Side-chain substitutions in a nanobody designed against a THUMP domain

The target was the THUMP domain of the tRNA sulfurtransferase from Pseudomonas syringae pv. tomato.

Target sequence: QGIRDRLSCMPGIANFLQVAEYPLGDMDDVVAKCKLHYADLLPGTMFSVRCKRAGRHDFSSMDVEKYVGSQLRMQCGAAGIELKKPDLVVRMEIRDQRLFVVHDQ

Starting design, a 125-residue nanobody (VHH): DVQLVESGGGSVQAGGSLRLSCAASGKTSIIKTMGWFRQAPGKEREGVAAGLVGYDITYYADSVKGRFTVSLDNAENTVYLQMNSLKPEDTALYYCAAVDRPLLRVLRPSNYDYWGQGTQVTVSS

The predicted pose of the binder on its target:
Amino acid sequence: QGIRDRLSCMPGIANFLQVAEYPLGDMDDVVAKCKLHYADLLPGTMFSVRCKRAGRHDFSSMDVEKYVGSQLRMQCGAAGIELKKPDLVVRMEIRDQRLFVVHDQ
Amino acid sequence: DVQLVESGGGSVQAGGSLRLSCAASGKTSIIKTMGWFRQAPGKEREGVAAGLVGYDITYYADSVKGRFTVSLDNAENTVYLQMNSLKPEDTALYYCAAVDRPLLRVLRPSNYDYWGQGTQVTVSS
């Protein structure tokens, strides 16, 4: 599994994180990649989506967060979206034309 | 299997307004992203504005932000481009485009599969 062999120290983070790197596709591809890492964790949860961006894009982080949040809630059986104190944060970064799905464990 | 027909182009003085319409027909239920593009003589076709069908998510080229508004009417299978404060630099052939994917790179012409024939917008001083 390529994910476990890819450890990095990200800016502002004291511990290593599991990061899966992909080419940046369309919105449904972003949803699919998030599902690979989070689908089993989402049932029954109040969650949020956080997307950090680096580089120049036509879209905002909020556009990605809104679309991905809506699709994960519908497809993965989450209880709802909660921005203040979620049970789970689905984290990603989009850097130039690459997608990084970030998993704390 | 998706046809797009633009209308609403014409000539207008600088500072004026125009509203373009794009009617979609055929297998319109597959459309996930619609957008507007333009091409001036001697220039590359460029993205103007686009939106994701079914979501309140819209995108604009920097050159048109604050002046142009894209909106979608799902009941009419129609996308609109309201163009205000028009400048001579907005003179171009305007195209409607669509694709069956919810795009991230929405202002790239190569990402769209269905195209209209274009409607001319001419802005004079």

The site comprised a stretch from Leu24 to Asp28, a loop from His57 to Ser60, a helical face bearing Asp63, Val64, Lys66, Tyr67 and Gln71, and a loop residue, Gln97. The nanobody approached it mainly through its CDR2 and CDR3 loops. Numbering is sequential along each chain and follows no antibody scheme.

All structures and effects on binding were computed, and none has been tested experimentally. Each variant added one substitution to the baseline, the best design up to that point.

The first variant, p.Leu52Asp in CDR2, was predicted to be deleterious. Leucine had rested against the target's Met27 and Tyr67, whereas the aspartate variant could not be placed reliably on the target. Burying a carboxylate against nonpolar groups means stripping away its water with little in return, a likely source of the penalty.

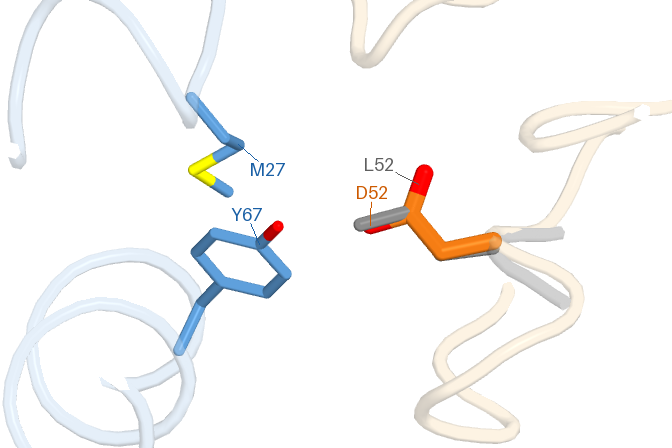
Close-up of p.Leu52Asp, laid onto the earlier design's pose, with target Met27 and Tyr67; close-ups show the old side chain in gray, the new one in orange and target residues in blue. The close-ups each come from a single predicted structure, whose polar contacts are dashed; some don't hold up in repeat predictions, and the text doesn't count them.

With p.Ile57Leu, also in CDR2, the modelled interface deteriorated. Isoleucine had lain against the target's Asp63 and Lys66, and with leucine the binding arrangement became uncertain. The two are isomers that branch at different carbons, so shape may have mattered here beyond hydrophobicity.

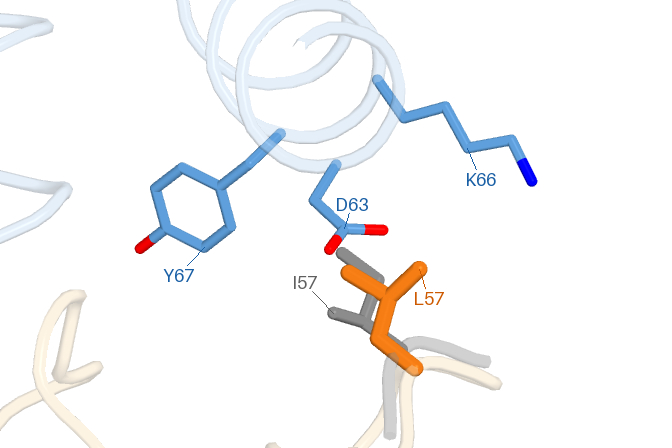
Position 57 in p.Ile57Leu, with target Asp63, Lys66 and Tyr67.

In CDR3, p.Leu104Arg scored below the baseline. Leucine had nestled among the target's Leu24, Asp26, Met27 and Phe59, and no dependable complex emerged with arginine. A long, charged side chain probably suited this largely nonpolar patch poorly, despite the nearby aspartate.

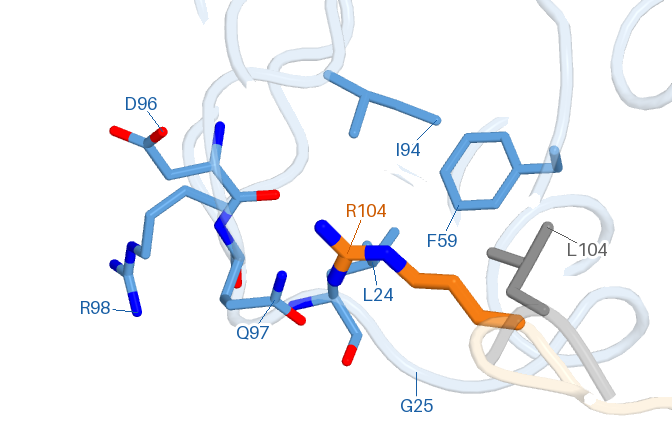
The p.Leu104Arg variant laid onto the earlier design's pose, with target Leu24, Gly25, Phe59, Ile94, Asp96, Gln97 and Arg98.

The CDR3 substitution p.Val106Leu was computed to be strongly favorable and became part of the baseline. Valine had only grazed the target's Asp58, and leucine made no consistent contact with the target. Direct contacts therefore did not explain the gain, although an effect on the loop's conformation was possible.

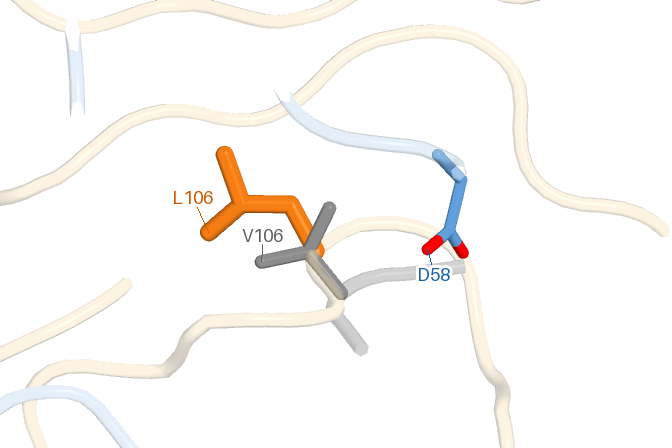
Position 106 in p.Val106Leu, with target Asp58.

Nearby in CDR3, p.Leu103Ile scored far below the new baseline. Both side chains merely brushed the target's Asp26 and Met27, but their neighbors changed. The binder lost the backbone hydrogen bond from Leu104 to Asp26, the contact of Arg105 with Leu24 and a salt bridge from Arg108 to Asp58, while its Leu107 gained a backbone hydrogen bond to Asp58. This suggested that Leu103 helped to position the loop.

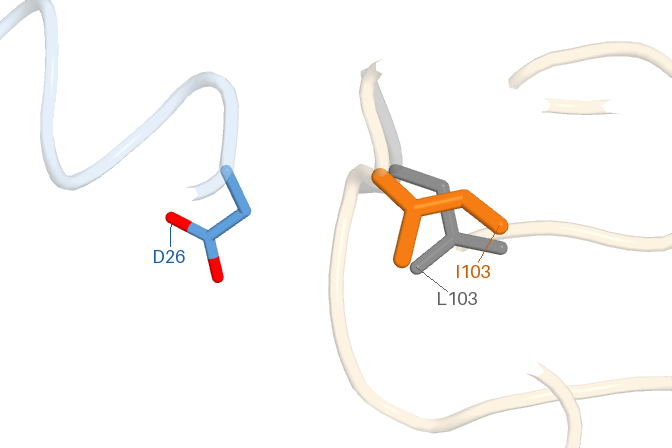
Position 103 in p.Leu103Ile, with target Asp26.

Back in CDR2, p.Tyr59Trp was predicted to be beneficial and was carried forward. Like tyrosine, tryptophan lay against the target's Asp58 and Phe59. Its larger ring system may have covered this loop more fully, and the gain came even though the binder's Arg108 lost its salt bridge to Asp58.

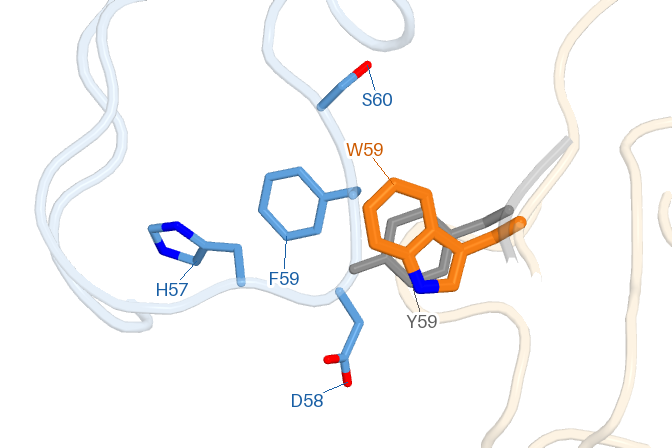
Position 59 in p.Tyr59Trp, with target His57, Asp58, Phe59 and Ser60.

The CDR2 substitution p.Tyr55Phe was computed to be neutral, so tyrosine stayed. Phenylalanine preserved the contacts with the target's Tyr67 and Ser70 but lacked the hydroxyl needed for the hydrogen bond to Gln71. That bond apparently added little, as often happens when water can serve as an alternative partner.

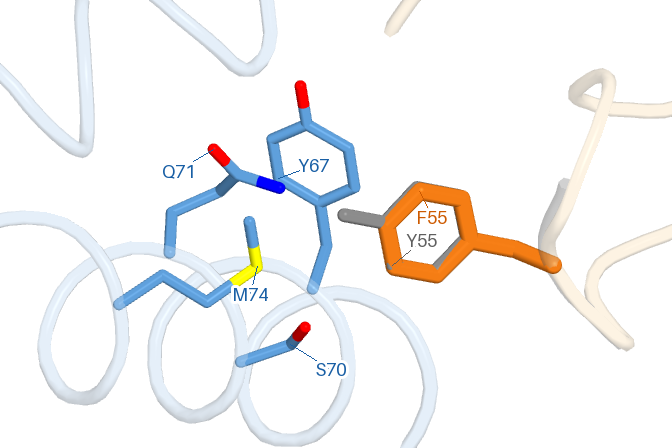
Position 55 in p.Tyr55Phe, with target Tyr67, Ser70, Gln71 and Met74.

For p.Leu103Ala, the modelled interface deteriorated sharply. Alanine, like leucine, made only glancing contact with the target's Asp26 and Met27. The binder's Leu104 again lost its backbone hydrogen bond to Asp26, and new interactions did not compensate: binder Leu107 leaned on and hydrogen-bonded to Asp58, and framework Asp62 formed a salt bridge with target Arg56. Both replacements at 103 thus pointed to a structural role for leucine.

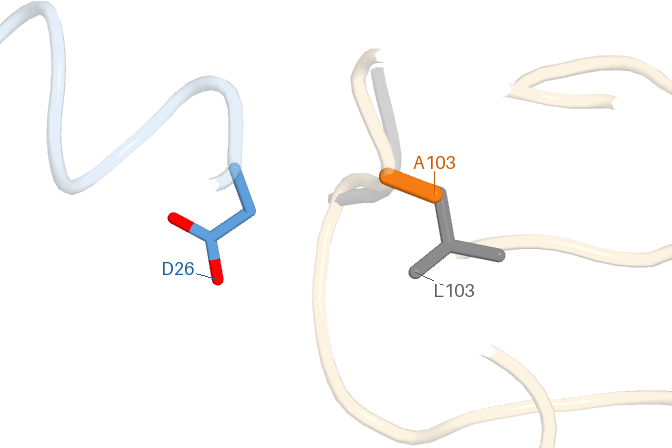
Position 103 in p.Leu103Ala, with target Asp26.

The variant p.Tyr55Glu scored below the baseline. Glutamate still touched the target's Tyr67 but gave up Ser70 and the hydrogen bond to Gln71, and the backbone bond from binder Leu104 to Asp26 also disappeared. Since phenylalanine had dispensed with the Gln71 bond harmlessly, the likelier cause was a charge replacing nonpolar surface.

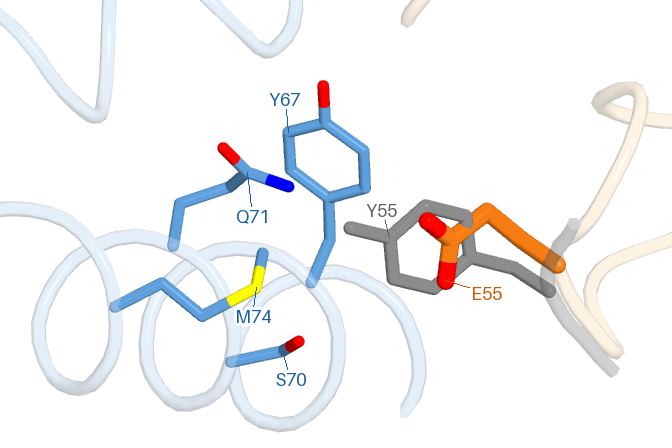
Position 55 in p.Tyr55Glu, with target Tyr67, Ser70, Gln71 and Met74.

Trimming a CDR3 side chain with p.Leu104Ala was computed to be unfavorable. Alanine kept the backbone hydrogen bond to the target's Asp26 and still reached Phe59, but no longer rested against Leu24, Asp26 or Met27. The binder's Arg105 also lost its contact with Leu24, while Leu106 and Leu107 gained backbone hydrogen bonds to Asp58. A methyl group probably left too much of the nonpolar patch uncovered.

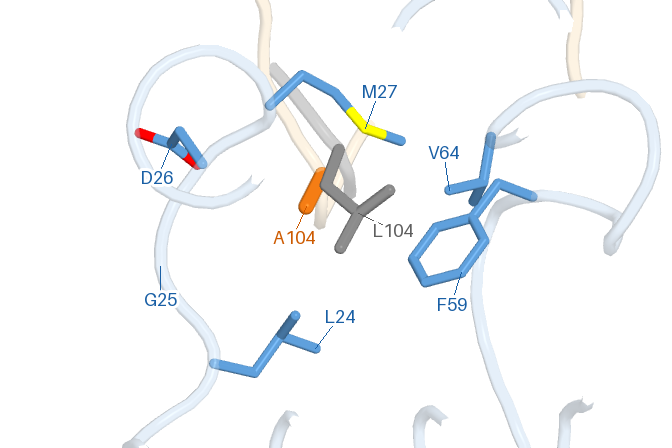
Position 104 in p.Leu104Ala, with target Leu24, Gly25, Asp26, Met27, Phe59 and Val64.

In CDR2, p.Asp56Glu scored level with the baseline and was not retained. Either residue made a backbone hydrogen bond to the target's Lys66. An interaction through the main chain would be expected to tolerate an extra methylene in the side chain.

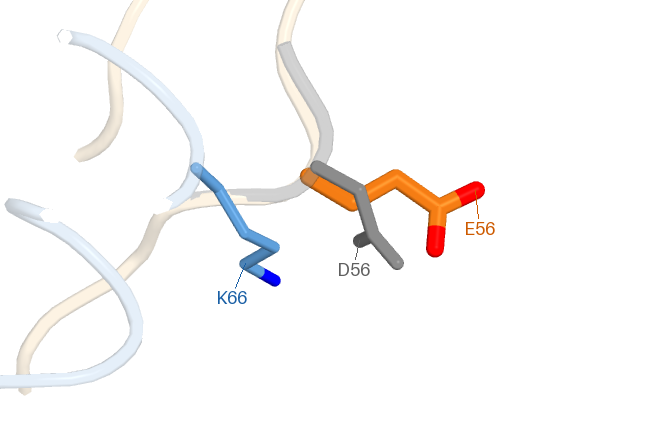
Position 56 in p.Asp56Glu, with target Lys66.

The charge-preserving CDR3 substitution p.Arg105Lys was predicted to be deleterious. Arginine had lain against the target's Leu24 and hydrogen-bonded to both its backbone and Gln97. Lysine kept only the Gln97 bond, and binder Leu104 lost its backbone bond to Asp26. The broad guanidinium group, which donates hydrogen bonds in several directions, seemed to offer something that charge alone could not.

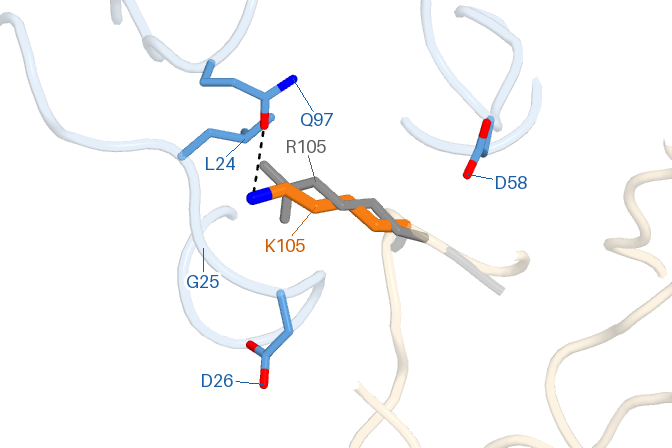
Position 105 in p.Arg105Lys, with target Leu24, Gly25, Asp26, Asp58 and Gln97.

The modelled interface also deteriorated with p.Arg101His in CDR3. Arginine's salt bridge to the target's Asp26 gave way to simple contact, and the backbone bond from binder Leu104 to that aspartate was lost too. Histidine is shorter and mostly uncharged at neutral pH, which probably made it a poorer partner for the carboxylate.

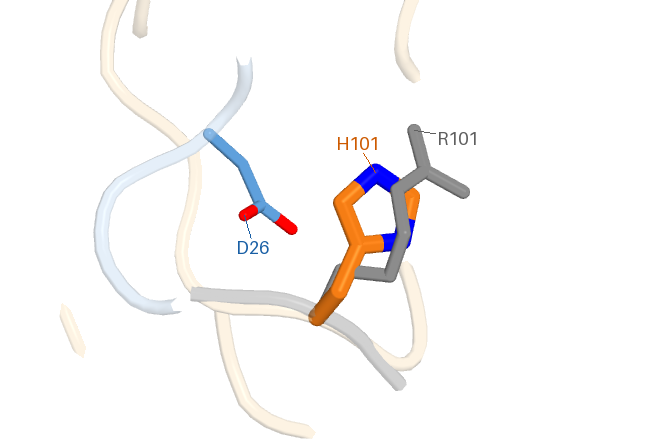
Position 101 in p.Arg101His, with target Asp26.

In CDR2, p.Ile57His was computed to be strongly unfavorable. Isoleucine had contacted the target's Asp63 and Lys66; histidine hydrogen-bonded to Asp63 and touched Met27 but left Lys66. The binder's Asp56 lost its backbone bond to Lys66, while Arg105 gained contact with Asp58 and a bond to the Gly25 backbone. Together with the leucine variant, this suggested that isoleucine's shape counted for more than an added hydrogen bond.

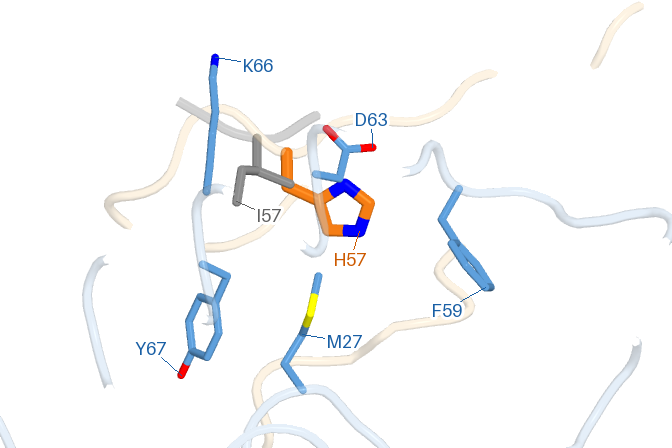
Position 57 in p.Ile57His, with target Met27, Phe59, Asp63, Lys66 and Tyr67.

With p.Pro102Asn in CDR3, the modelled interface improved, and the variant became the baseline. Proline had sat against the target's Met27, Asp28 and Tyr67, with a main-chain hydrogen bond to Met27. Asparagine kept that bond and the Tyr67 contact while adding hydrogen bonds to Asp28 and Tyr67. Its amide, both a donor and an acceptor, plausibly outweighed the reduced packing and the loss of the bond from binder Asp56 to Lys66.

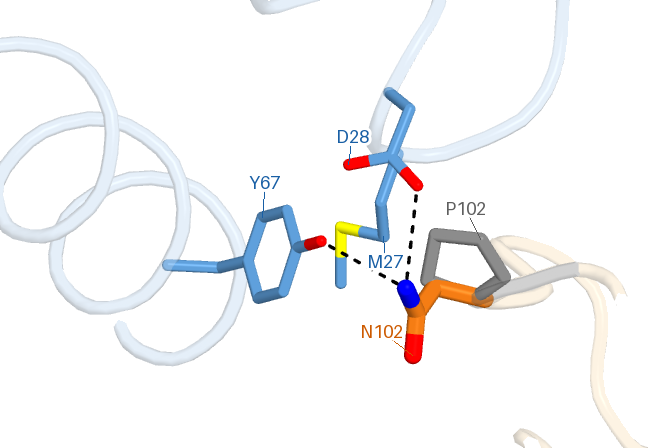
Position 102 in p.Pro102Asn, with target Met27, Asp28 and Tyr67.

The variant p.Leu104Phe scored far below the baseline. Leucine had fitted among the target's Leu24, Asp26, Met27 and Phe59 and bonded to Asp26 through its backbone, but phenylalanine left the placement of the nanobody in doubt. The rigid ring may have been too bulky. Alongside arginine and alanine, it suggested a patch selective for size as well as nonpolar character.

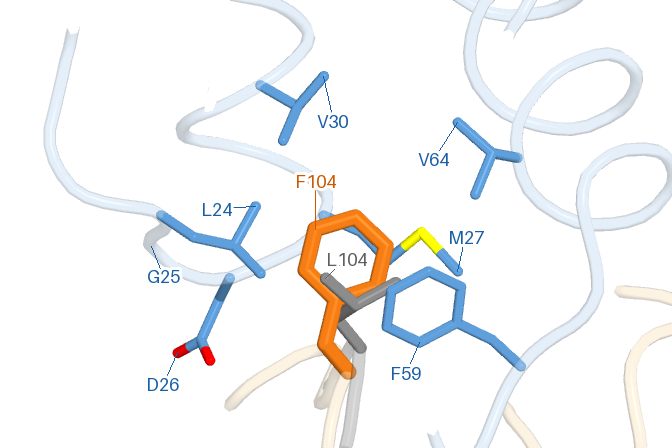
Position 104 in p.Leu104Phe, with target Leu24, Gly25, Asp26, Met27, Val30, Phe59 and Val64.

The substitution p.Asn102Tyr was predicted to be deleterious. Tyrosine retained the main-chain bond to the target's Met27 and lay against Met27 and Tyr67, but lost asparagine's hydrogen bonds to Asp28 and Tyr67. Renewed contacts from binder Leu52 to Met27 and from Asp56 to Lys66 did not make up the difference. Like proline, tyrosine lacked those polar links, supporting the inference that they underlay asparagine's advantage.

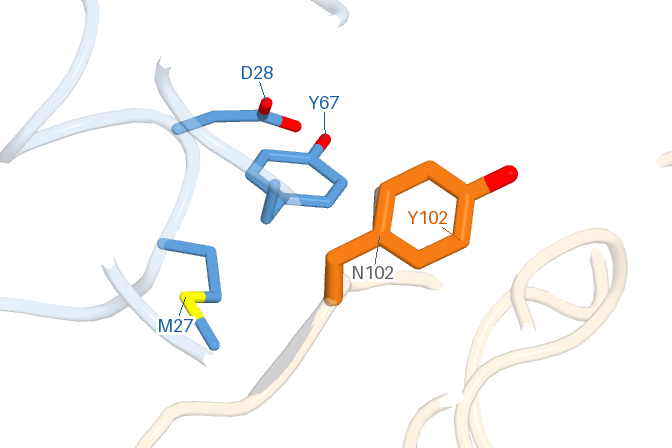
Position 102 in p.Asn102Tyr, with target Met27, Asp28 and Tyr67.

The variant p.Tyr55Ile was predicted to be neutral, leaving the baseline unchanged. Isoleucine maintained contact with the target's Tyr67 without the hydrogen bond to Gln71, and binder Asp56 regained its backbone bond to Lys66. With phenylalanine tolerated and glutamate disfavored, this position appeared to need nonpolar bulk, though not necessarily a ring.

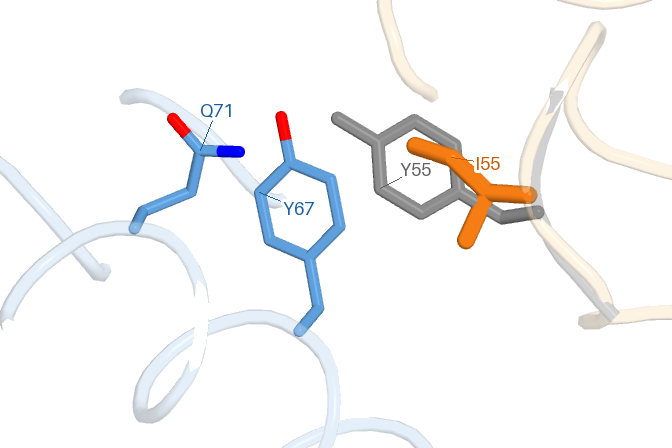
Position 55 in p.Tyr55Ile, with target Tyr67 and Gln71.

The best design overall combined p.Val106Leu, p.Tyr59Trp and p.Pro102Asn. It scored far above the starting design, and its interface was predicted with confidence. In this complex, binder Trp59 also touched the target's Ser60 and hydrogen-bonded to the Asp58 backbone, while Ile57 lay against Asp63 and Tyr67.

Final design: DVQLVESGGGSVQAGGSLRLSCAASGKTSIIKTMGWFRQAPGKEREGVAAGLVGYDITWYADSVKGRFTVSLDNAENTVYLQMNSLKPEDTALYYCAAVDRNLLRLLRPSNYDYWGQGTQVTVSS

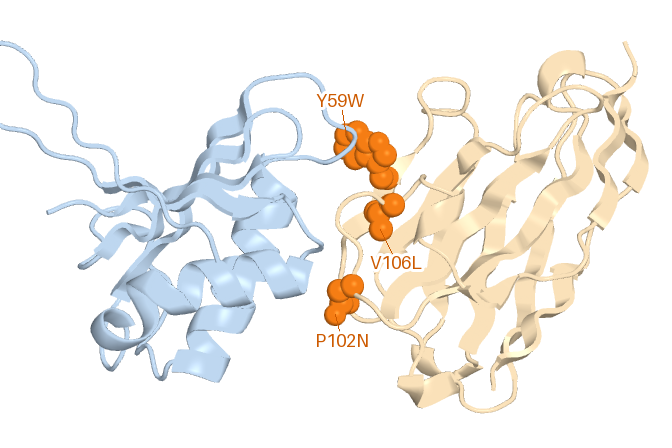
The whole final complex, with the target in pale blue, the binder in pale orange and the side chains that differ from the start as orange spheres.

Around the target's Leu24 to Asp28, the predictions favored a closely fitted CDR3: arginine at 101 to pair with Asp26, asparagine at 102 to bond with Asp28 and Tyr67, leucine at 104 to cover Leu24, Met27 and Phe59, and arginine at 105 to link the Leu24 backbone with Gln97. Leucine was also preferred at binder positions 103 and 106, despite little direct contact.

In CDR2, they favored leucine at 52 and a sizeable nonpolar residue at 55 against the target's Tyr67, isoleucine at 57 beside Asp63, and tryptophan at 59 over Asp58 and Phe59. Binder position 56 accepted either acidic residue, and the hydrogen bond to Gln71 appeared dispensable. The predictions argued against acidic side chains at 52 or 55, a charged, much smaller or aromatic residue at 104, and assuming that similar residues were interchangeable at 57, 103 or 105.